# Side-chain swaps in a minibinder against a DUF4325 protein

The target was a DUF4325 domain-containing protein from Pseudomonadota.

Target sequence: MTVAQRNRVRTINILNEFSRTPGGRYYTDGPASGQKFREEVLIPALAENDHLTIEMDGTRGYPSSFLEEAFGGLVREMKWSREEFQRRITLRASPDFSIYISDINFHVSKASDGGRR

Starting minibinder: MTVREAIAIIREVAPQMIPSDREDVEEAAEKYENGDEDADQYLIRAFRQAALYADDVDPALRDAFKGLYDVFRPFANDEEGFRRYVASQ

Backbone model:
């Protein structure tokens, strides 16, 4: 397609494409850490797509450290405002998993305000 | 149970956590102890984080962990209620 398209979209399903048991902050914390998810999944996908939809359901849940490193760390590395994060990332979860969206938004807000963890 | 008693339980289970998770729960406890205005936001996330270790803790700590979970459960989807609970302590 030669028509200028400003919004290539990819859906990333964490359960199916990363781990049923996300956990830990850094590579040294285990095989499914937030650092690993950011570096090996999020950043490469953002290089190839204008927008990512992240499906969160079906995992064991998400430690706060995982979410902070994956998404707060993303915002710090990209030097994004919260608005830039929202333009590039949509989070999807069922009601049972919606608390993890609240956690990500908290971490993104803190990271965009000055790089605080 | 009080917030201080909940923190004591979290600290008792903390040695069984991944080191970076230990750091996060200790940060939340310190914010509360220092009287930081946003301590409630860190505490609720620390309680959620600790709850994910419920199936992984040593059986000897399971009763203490049940007590922690009973504090957290009413607030699982009620961050404003949790803020009021912390403030009442």
């Amino acid at each position: 397609m030669t028509v200028a398209q400003r919004n290539r979209v990819r859906t990333i399903n964490i359960l199916n494409e990363f781990s049923r048991t996300p956990g830990g902050r850094y590579y040294t914390d285990g095989p499914a850490s937030g650092q690993k998810f950011r570096e090996e999944v999020l950043i490469p996908a953002l290089a190839e797509n204008d927008h990512l939809t992240i499906e969160m359901d079906g995992t064991r849940g998400y430690p706060s450290s995982f979410l902070e490193e994956a998404f707060g760390g993303l915002v710090r590395e990209m030097k994004w405002s919260r608005e830039e994060f929202q333009r590039r990332i949509t989070l999807r979860a069922s009601p049972d998993f919606s608390i993890y969206i609240s956690d990500i938004n908290f971490h993104v807000s803190k990271a965009s305000d000055g790089g605080r963890r | 149970m009080t917030v201080r008693e909940a923190i004591a339980i979290i600290r008792e289970v903390a040695p069984q956590m991944i080191p970076s998770d230990r750091e996060d729960v200790e940060e939340a406890a310190e914010k509360y102890e220092n009287g930081d205005e946003d301590a409630d936001q860190y505490l609720i996330r620390a309680f959620r984080q600790a709850a994910l270790y419920a199936d992984d803790v040593d059986p000897a700590l399971r009763d203490a962990f049940k007590g922690l979970y009973d504090v957290f459960r009413p607030f699982a989807n009620d961050e404003e209620g949790f803020r009021r609970y912390v403030a009442s302590q």

All structures and binding effects described here were predicted by computation, and none was measured.

## 1. Q41F and Q49L

With Q41F and Q49L in the binder's third helix, the design ranked far worse than the start, which remained the incumbent. Q41 had rested against target F106, while Q49 had met target P63 and S64 and hydrogen-bonded to the backbone of S64 and S65. The variant could not be placed reliably, and neither swap could be singled out.

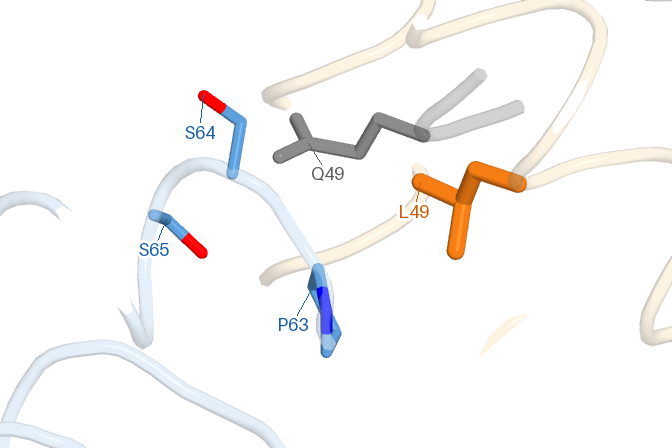
Q49L near target P63, S64 and S65, with the old side chain gray, the new one orange and target residues blue. Throughout, dashed lines are the polar contacts of just the one model drawn; a bond that most other predictions lack is treated as absent in the text.

## 2. V13I and I18N

Together, V13I and I18N were predicted to be beneficial, and this design became the incumbent. Position 13, in helix 1, made no lasting target contact in either form, and loop residue 18 stayed against target D29. Elsewhere, binder L52 reached target R60, while contacts with target F106, K110 and R117 dropped away. Asparagine may suit an acidic neighbour better than isoleucine, but the swaps were not separated.

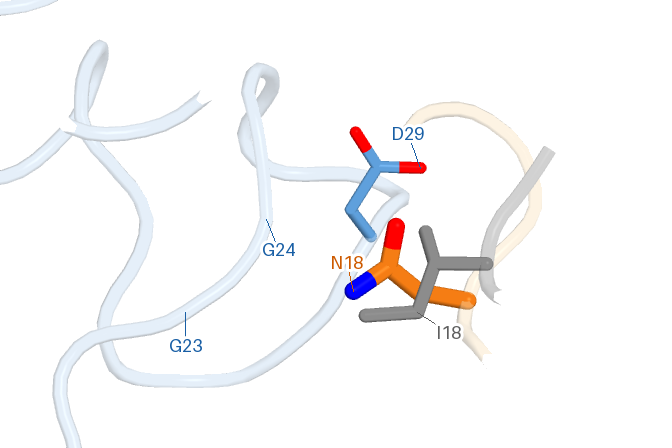
I18N beside target G23, G24 and D29.

## 3. Q49M

The Q49M design ranked better and replaced the incumbent. This helix 3 position gave up its hydrogen bond to the backbone of target S64 but stayed against P63. A flexible, nonpolar side chain plausibly suited the proline ring, and the hydrogen bond appeared dispensable.

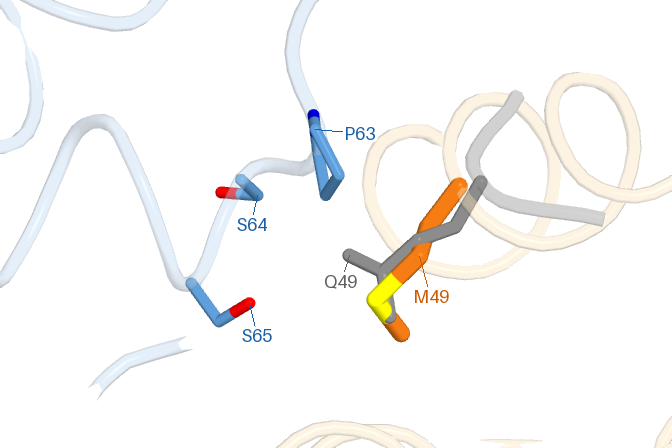
Q49M beside target P63, S64 and S65.

## 4. Q41M and R45P

Combining Q41M with R45P was predicted to be strongly deleterious, and both were discarded. In the incumbent, both residues lay against target F106, and R45 also touched S64 and formed a salt bridge with D103. No dependable complex emerged. Proline removes the charge and could distort helix 3, although Q41M may have contributed.

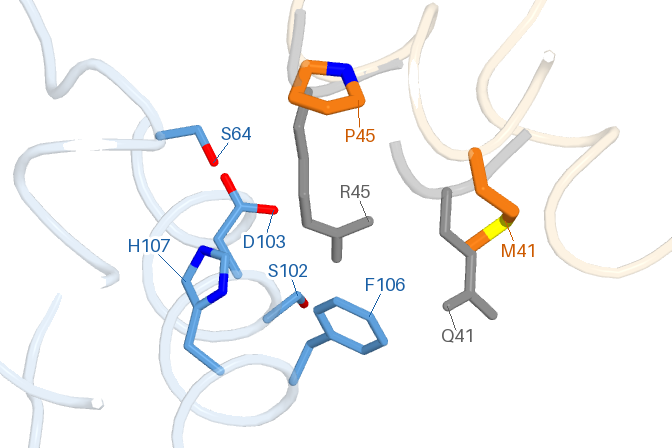
R45P and Q41M with target S64, D103 and F106.

## 5. N18Y and D21Y

The design carrying N18Y and D21Y ranked far worse, leaving the incumbent in place. N18 had touched target D29, and D21, in helix 2, had hydrogen-bonded to target S65. Aromatic rings may have been too bulky for these polar sites, but the variant's placement was too uncertain to show it.

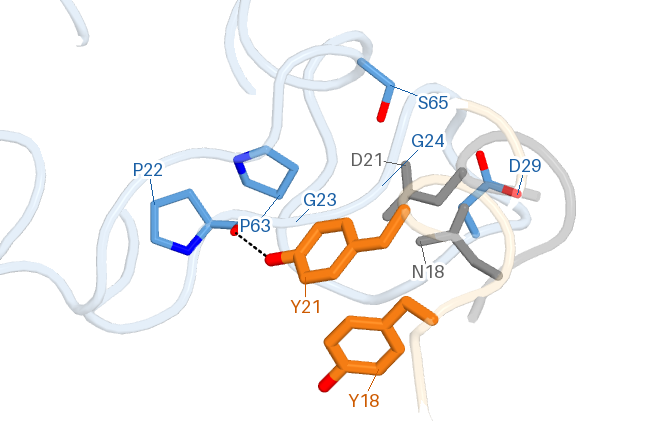
D21Y and N18Y with target D29, P63 and S65.

## 6. R45H

On its own, R45H was predicted to be strongly deleterious and was not kept. The binder found no convincing position on the target. Shorter than arginine and mostly uncharged, histidine probably could not reproduce the salt bridge to target D103 while also lying against F106.

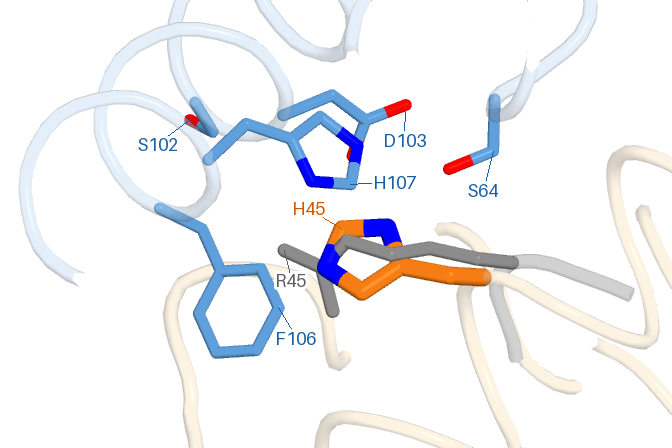
R45H with target S64, D103 and F106.

## 7. P15E

The P15E swap was predicted to be neutral, so the incumbent stood. Neither proline nor glutamate at this helix 1 position touched the target consistently, which probably explained the tolerance for so different a side chain.

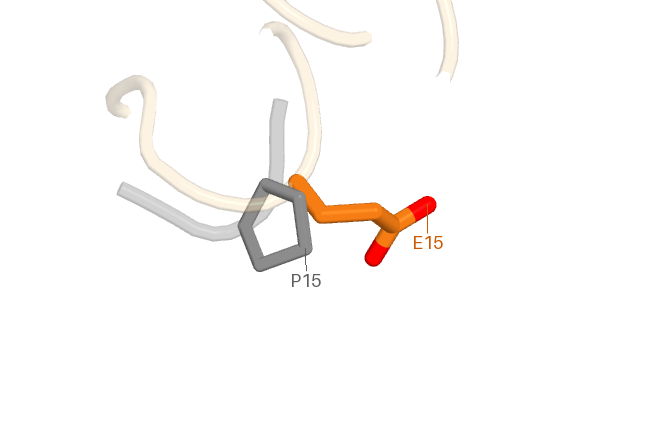
P15E, with no target residue near enough to be drawn.

## 8. D24S

With D24S, the design ranked worse and was set aside. In helix 2, D24 had formed a salt bridge with target R25, whereas serine only grazed R25 and S65. Binder E79 gained a hydrogen bond to target S102, but position 24 seemed to have surrendered an interaction without supplying a replacement.

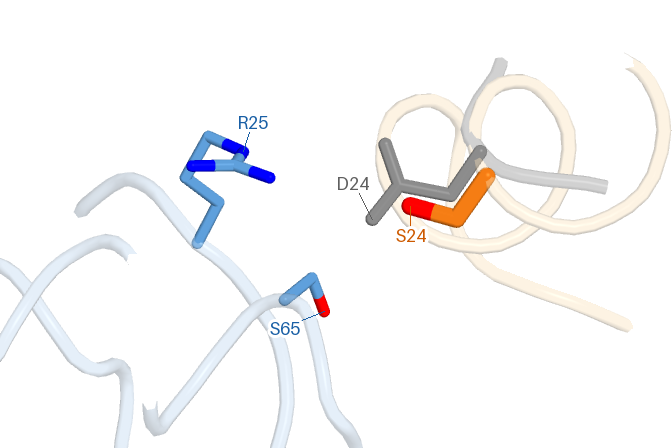
D24S beside target R25 and S65.

## 9. S20P and L52S

The pairing of S20P and L52S ranked far worse than the incumbent and was dropped. In helix 2, position 20 traded a hydrogen bond to target D29 for contact with R25. In helix 3, L52 had covered the target loop of R60, G61, Y62 and P63, whereas serine reached only P63. The binder shifted, its M49 left target P63, and its D56 lost a salt bridge to target R60. Either swap could have unseated it.

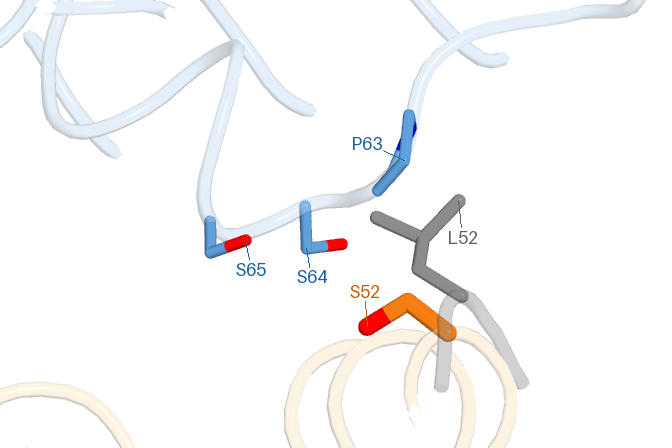
L52S near target P63, S64 and S65, with the old binder superimposed on the new pose.

## 10. S20T and D38E

S20T and D38E were jointly predicted to be strongly deleterious, and neither was retained. The variant had no reliable binding geometry. Because S20 had hydrogen-bonded to target D29 while loop residue D38 had lacked a stable contact, threonine's extra methyl group was the likelier cause, though it was not tested alone.

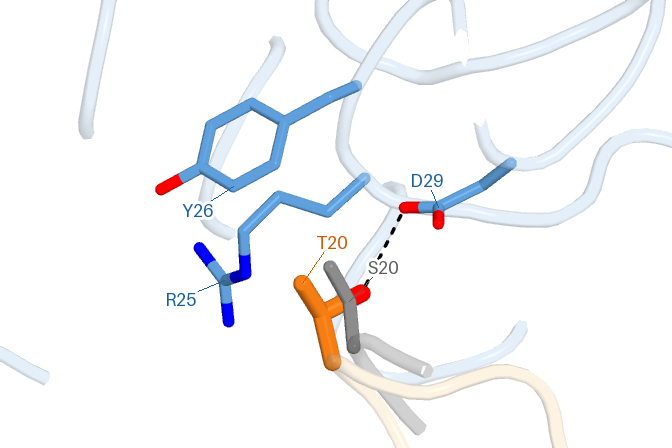
S20T beside target R25, Y26 and D29.

## 11. S20L

The single swap S20L ranked far worse, and the incumbent held. Leucine's side chain cannot supply serine's hydrogen bond to target D29, and it needs more room. No trustworthy complex was available to inspect, but the variants at position 20 were all consistent with a need for a small, unbranched hydrogen-bond donor.

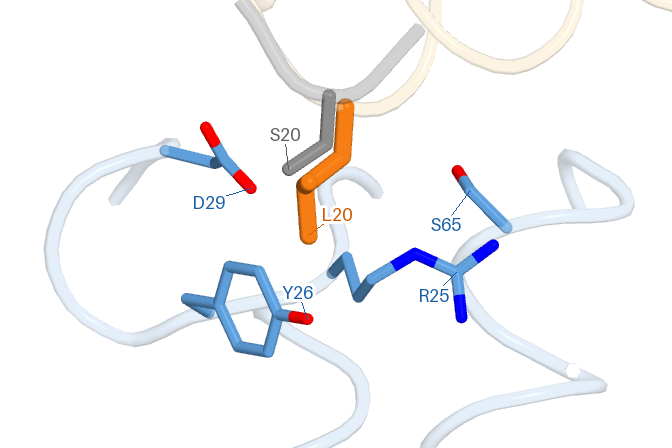
S20L near target R25, Y26, D29 and S65, with the variant superimposed on the earlier design's pose.

## 12. D24W

D24W was predicted to be beneficial and was carried into a new incumbent. The salt bridge to target R25 disappeared, and the indole ring settled against target S64 and H107. Binder Y42 gained contact with target R117, including a hydrogen bond to its backbone, and binder E79 hydrogen-bonded to target S102. Unlike serine, tryptophan apparently offered enough new surface to outweigh the lost charge pair.

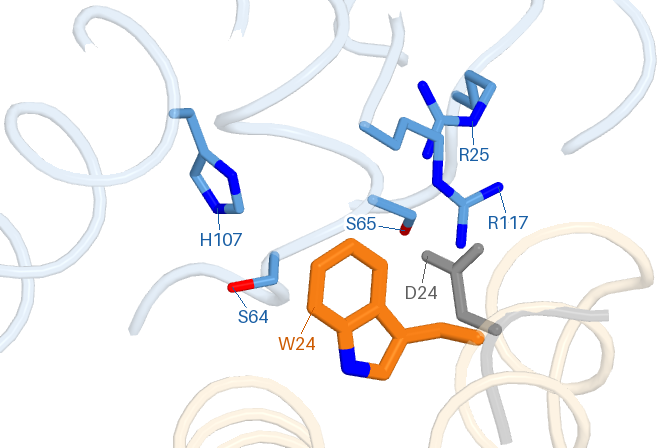
D24W among target R25, S64, H107 and R117.

## 13. E27P

The E27P design ranked far worse and was rejected. E27 had formed a salt bridge with target R117, whereas proline made no persistent contact. Binder Y42 also lost R117, and binder N18 left target D29. These wider losses suggested that proline had disturbed helix 2 as well as removing a charge.

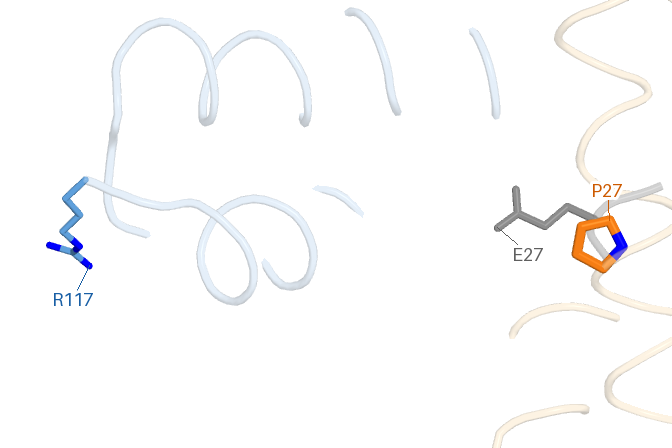
E27P near target R117.

## 14. W24F and R45L

Introduced together, W24F and R45L were predicted to be strongly deleterious, so the incumbent stayed. The smaller ring at 24 kept target S64 but lost H107. Leucine at 45 still touched target D103 and F106 but could form no salt bridge, and the bridge from binder E27 to target R117 also vanished. The cost could not be divided between the swaps.

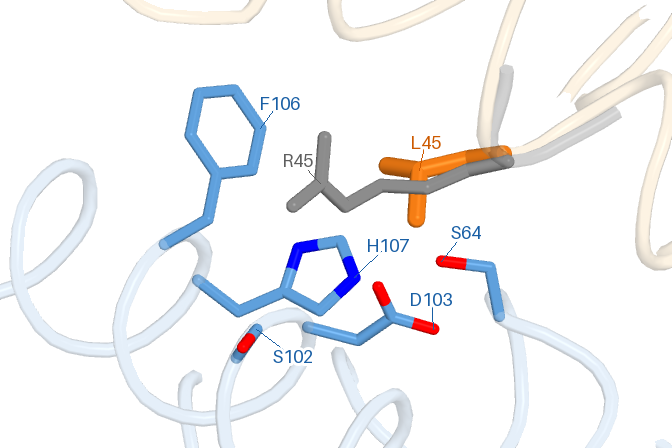
R45L with target S64, D103, F106 and H107.

## 15. L52I

L52I ranked about level with the incumbent and was not adopted. Isoleucine covered the same target loop, R60 through P63, and also reached Y100 without evident benefit. The site appeared to accept either branched hydrophobic side chain.

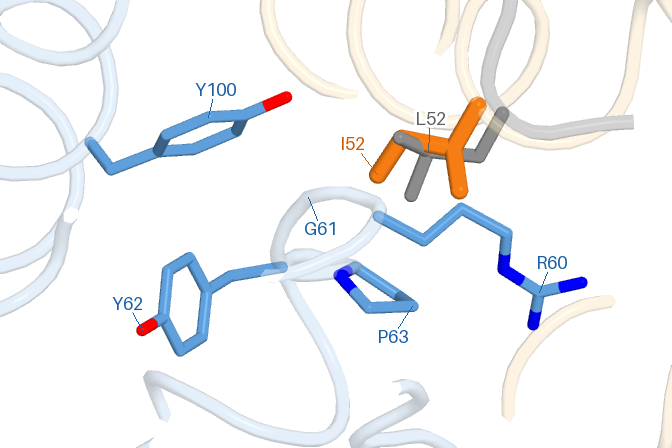
L52I with target R60, G61, Y62, P63 and Y100.

## 16. R45N

After the R45N swap, the design ranked far worse, and arginine was retained. Asparagine hydrogen-bonded to target S64 but lost D103 and F106, while binder E27 and Y42 both released target R117. New contacts elsewhere, including those with target I99 and Y100, did not compensate. As with histidine, the result pointed to a need for arginine's reach and positive charge.

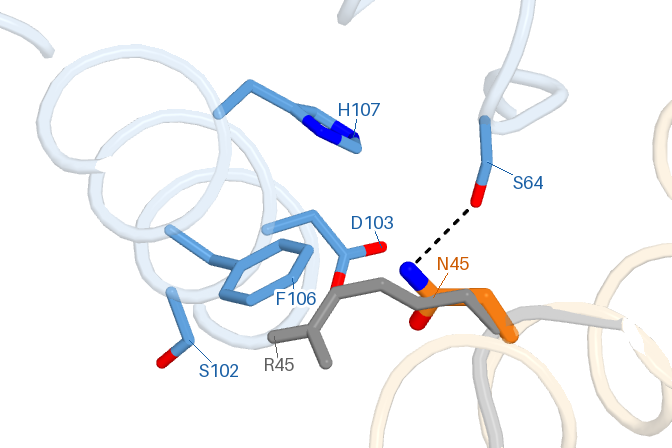
R45N with target S64, D103 and F106.

## 17. D21H

The D21H swap was predicted to be strongly deleterious and went no further. Aspartate had hydrogen-bonded to target S65, and with histidine the binder's position was unresolved. Like the earlier design containing tyrosine here, this suggested that a ring could not stand in for the compact carboxylate.

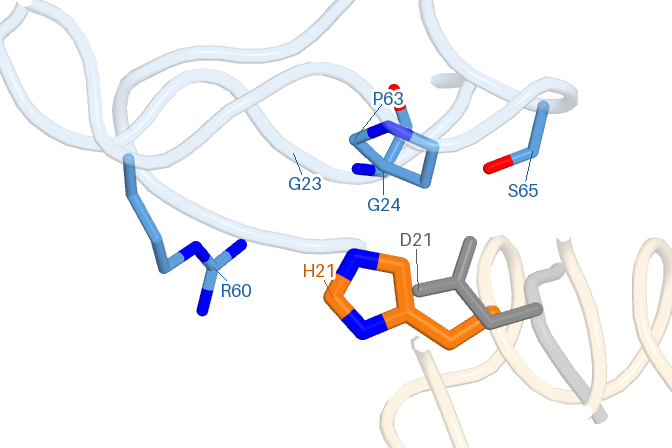
D21H near target R60, P63 and S65, with the variant superimposed on the earlier design's pose.

## 18. N77D

N77D was predicted to be neutral, and the incumbent was unchanged. Either side chain at this loop position only brushed target S98 and I99. Binder R45 gained hydrogen bonding to target S102 while binder E27 lost its salt bridge to target R117, changes that may have been minor or offsetting.

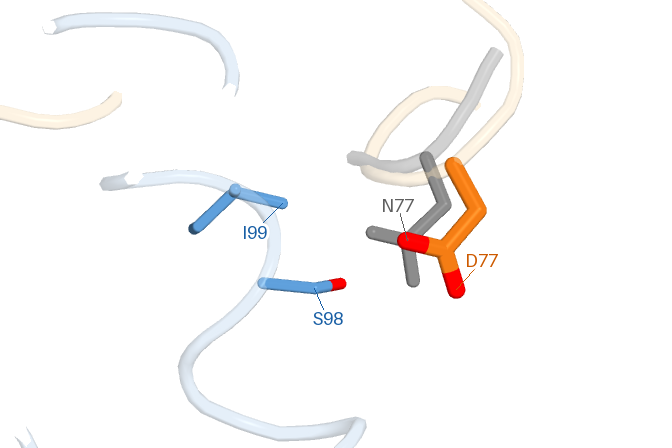
N77D near target S98 and I99.

## The final design

The best design carried V13I, I18N, D24W and Q49M. It ranked far better than the start, and its interface was predicted with confidence.

Final sequence: MTVREAIAIIREIAPQMNPSDREWVEEAAEKYENGDEDADQYLIRAFRMAALYADDVDPALRDAFKGLYDVFRPFANDEEGFRRYVASQ

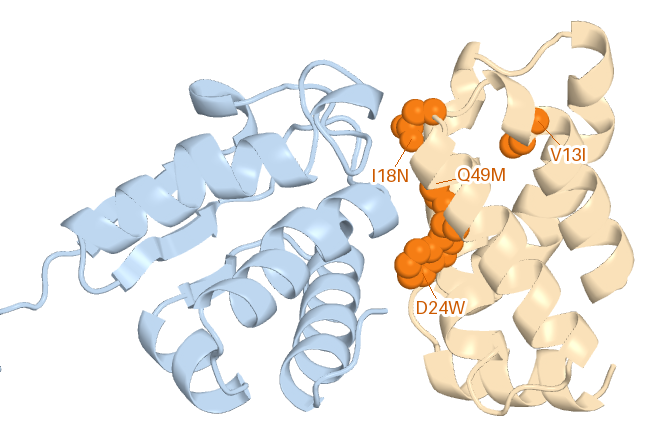
The whole final complex, with the target pale blue, the binder pale orange and the side chains that differ from the start as orange spheres.

## What this target wants from a binder

The predictions favored a binder whose second and third helices combined specific polar contacts with nonpolar packing. The clearest preference was for arginine at binder position 45, long enough to lie against target F106 while pairing with D103. They also favored a small serine at 20, hydrogen-bonded to target D29, and a compact aspartate at 21, hydrogen-bonded to target S65. Every design that altered one of these positions ranked far worse, including single swaps at each.

Around these, the predictions favored tryptophan at binder position 24 against target S64 and H107, methionine at 49 against target P63, and leucine or isoleucine at 52 across the target loop from R60 to P63. At 24 and 49, a polar contact could be given up when the replacement supplied packing. Asparagine at 18 and isoleucine at 13 were supported only as a pair.

The changes to avoid, on these predictions, were added bulk at binder positions 20 and 21, a shorter uncharged residue at 45, serine at 24 and proline at 27. Serine at 52 and swaps at 41 appeared only in unfavorable pairs, so their own costs remained unknown. Swaps at 15 and 77, away from the interface or at its edge, made little predicted difference.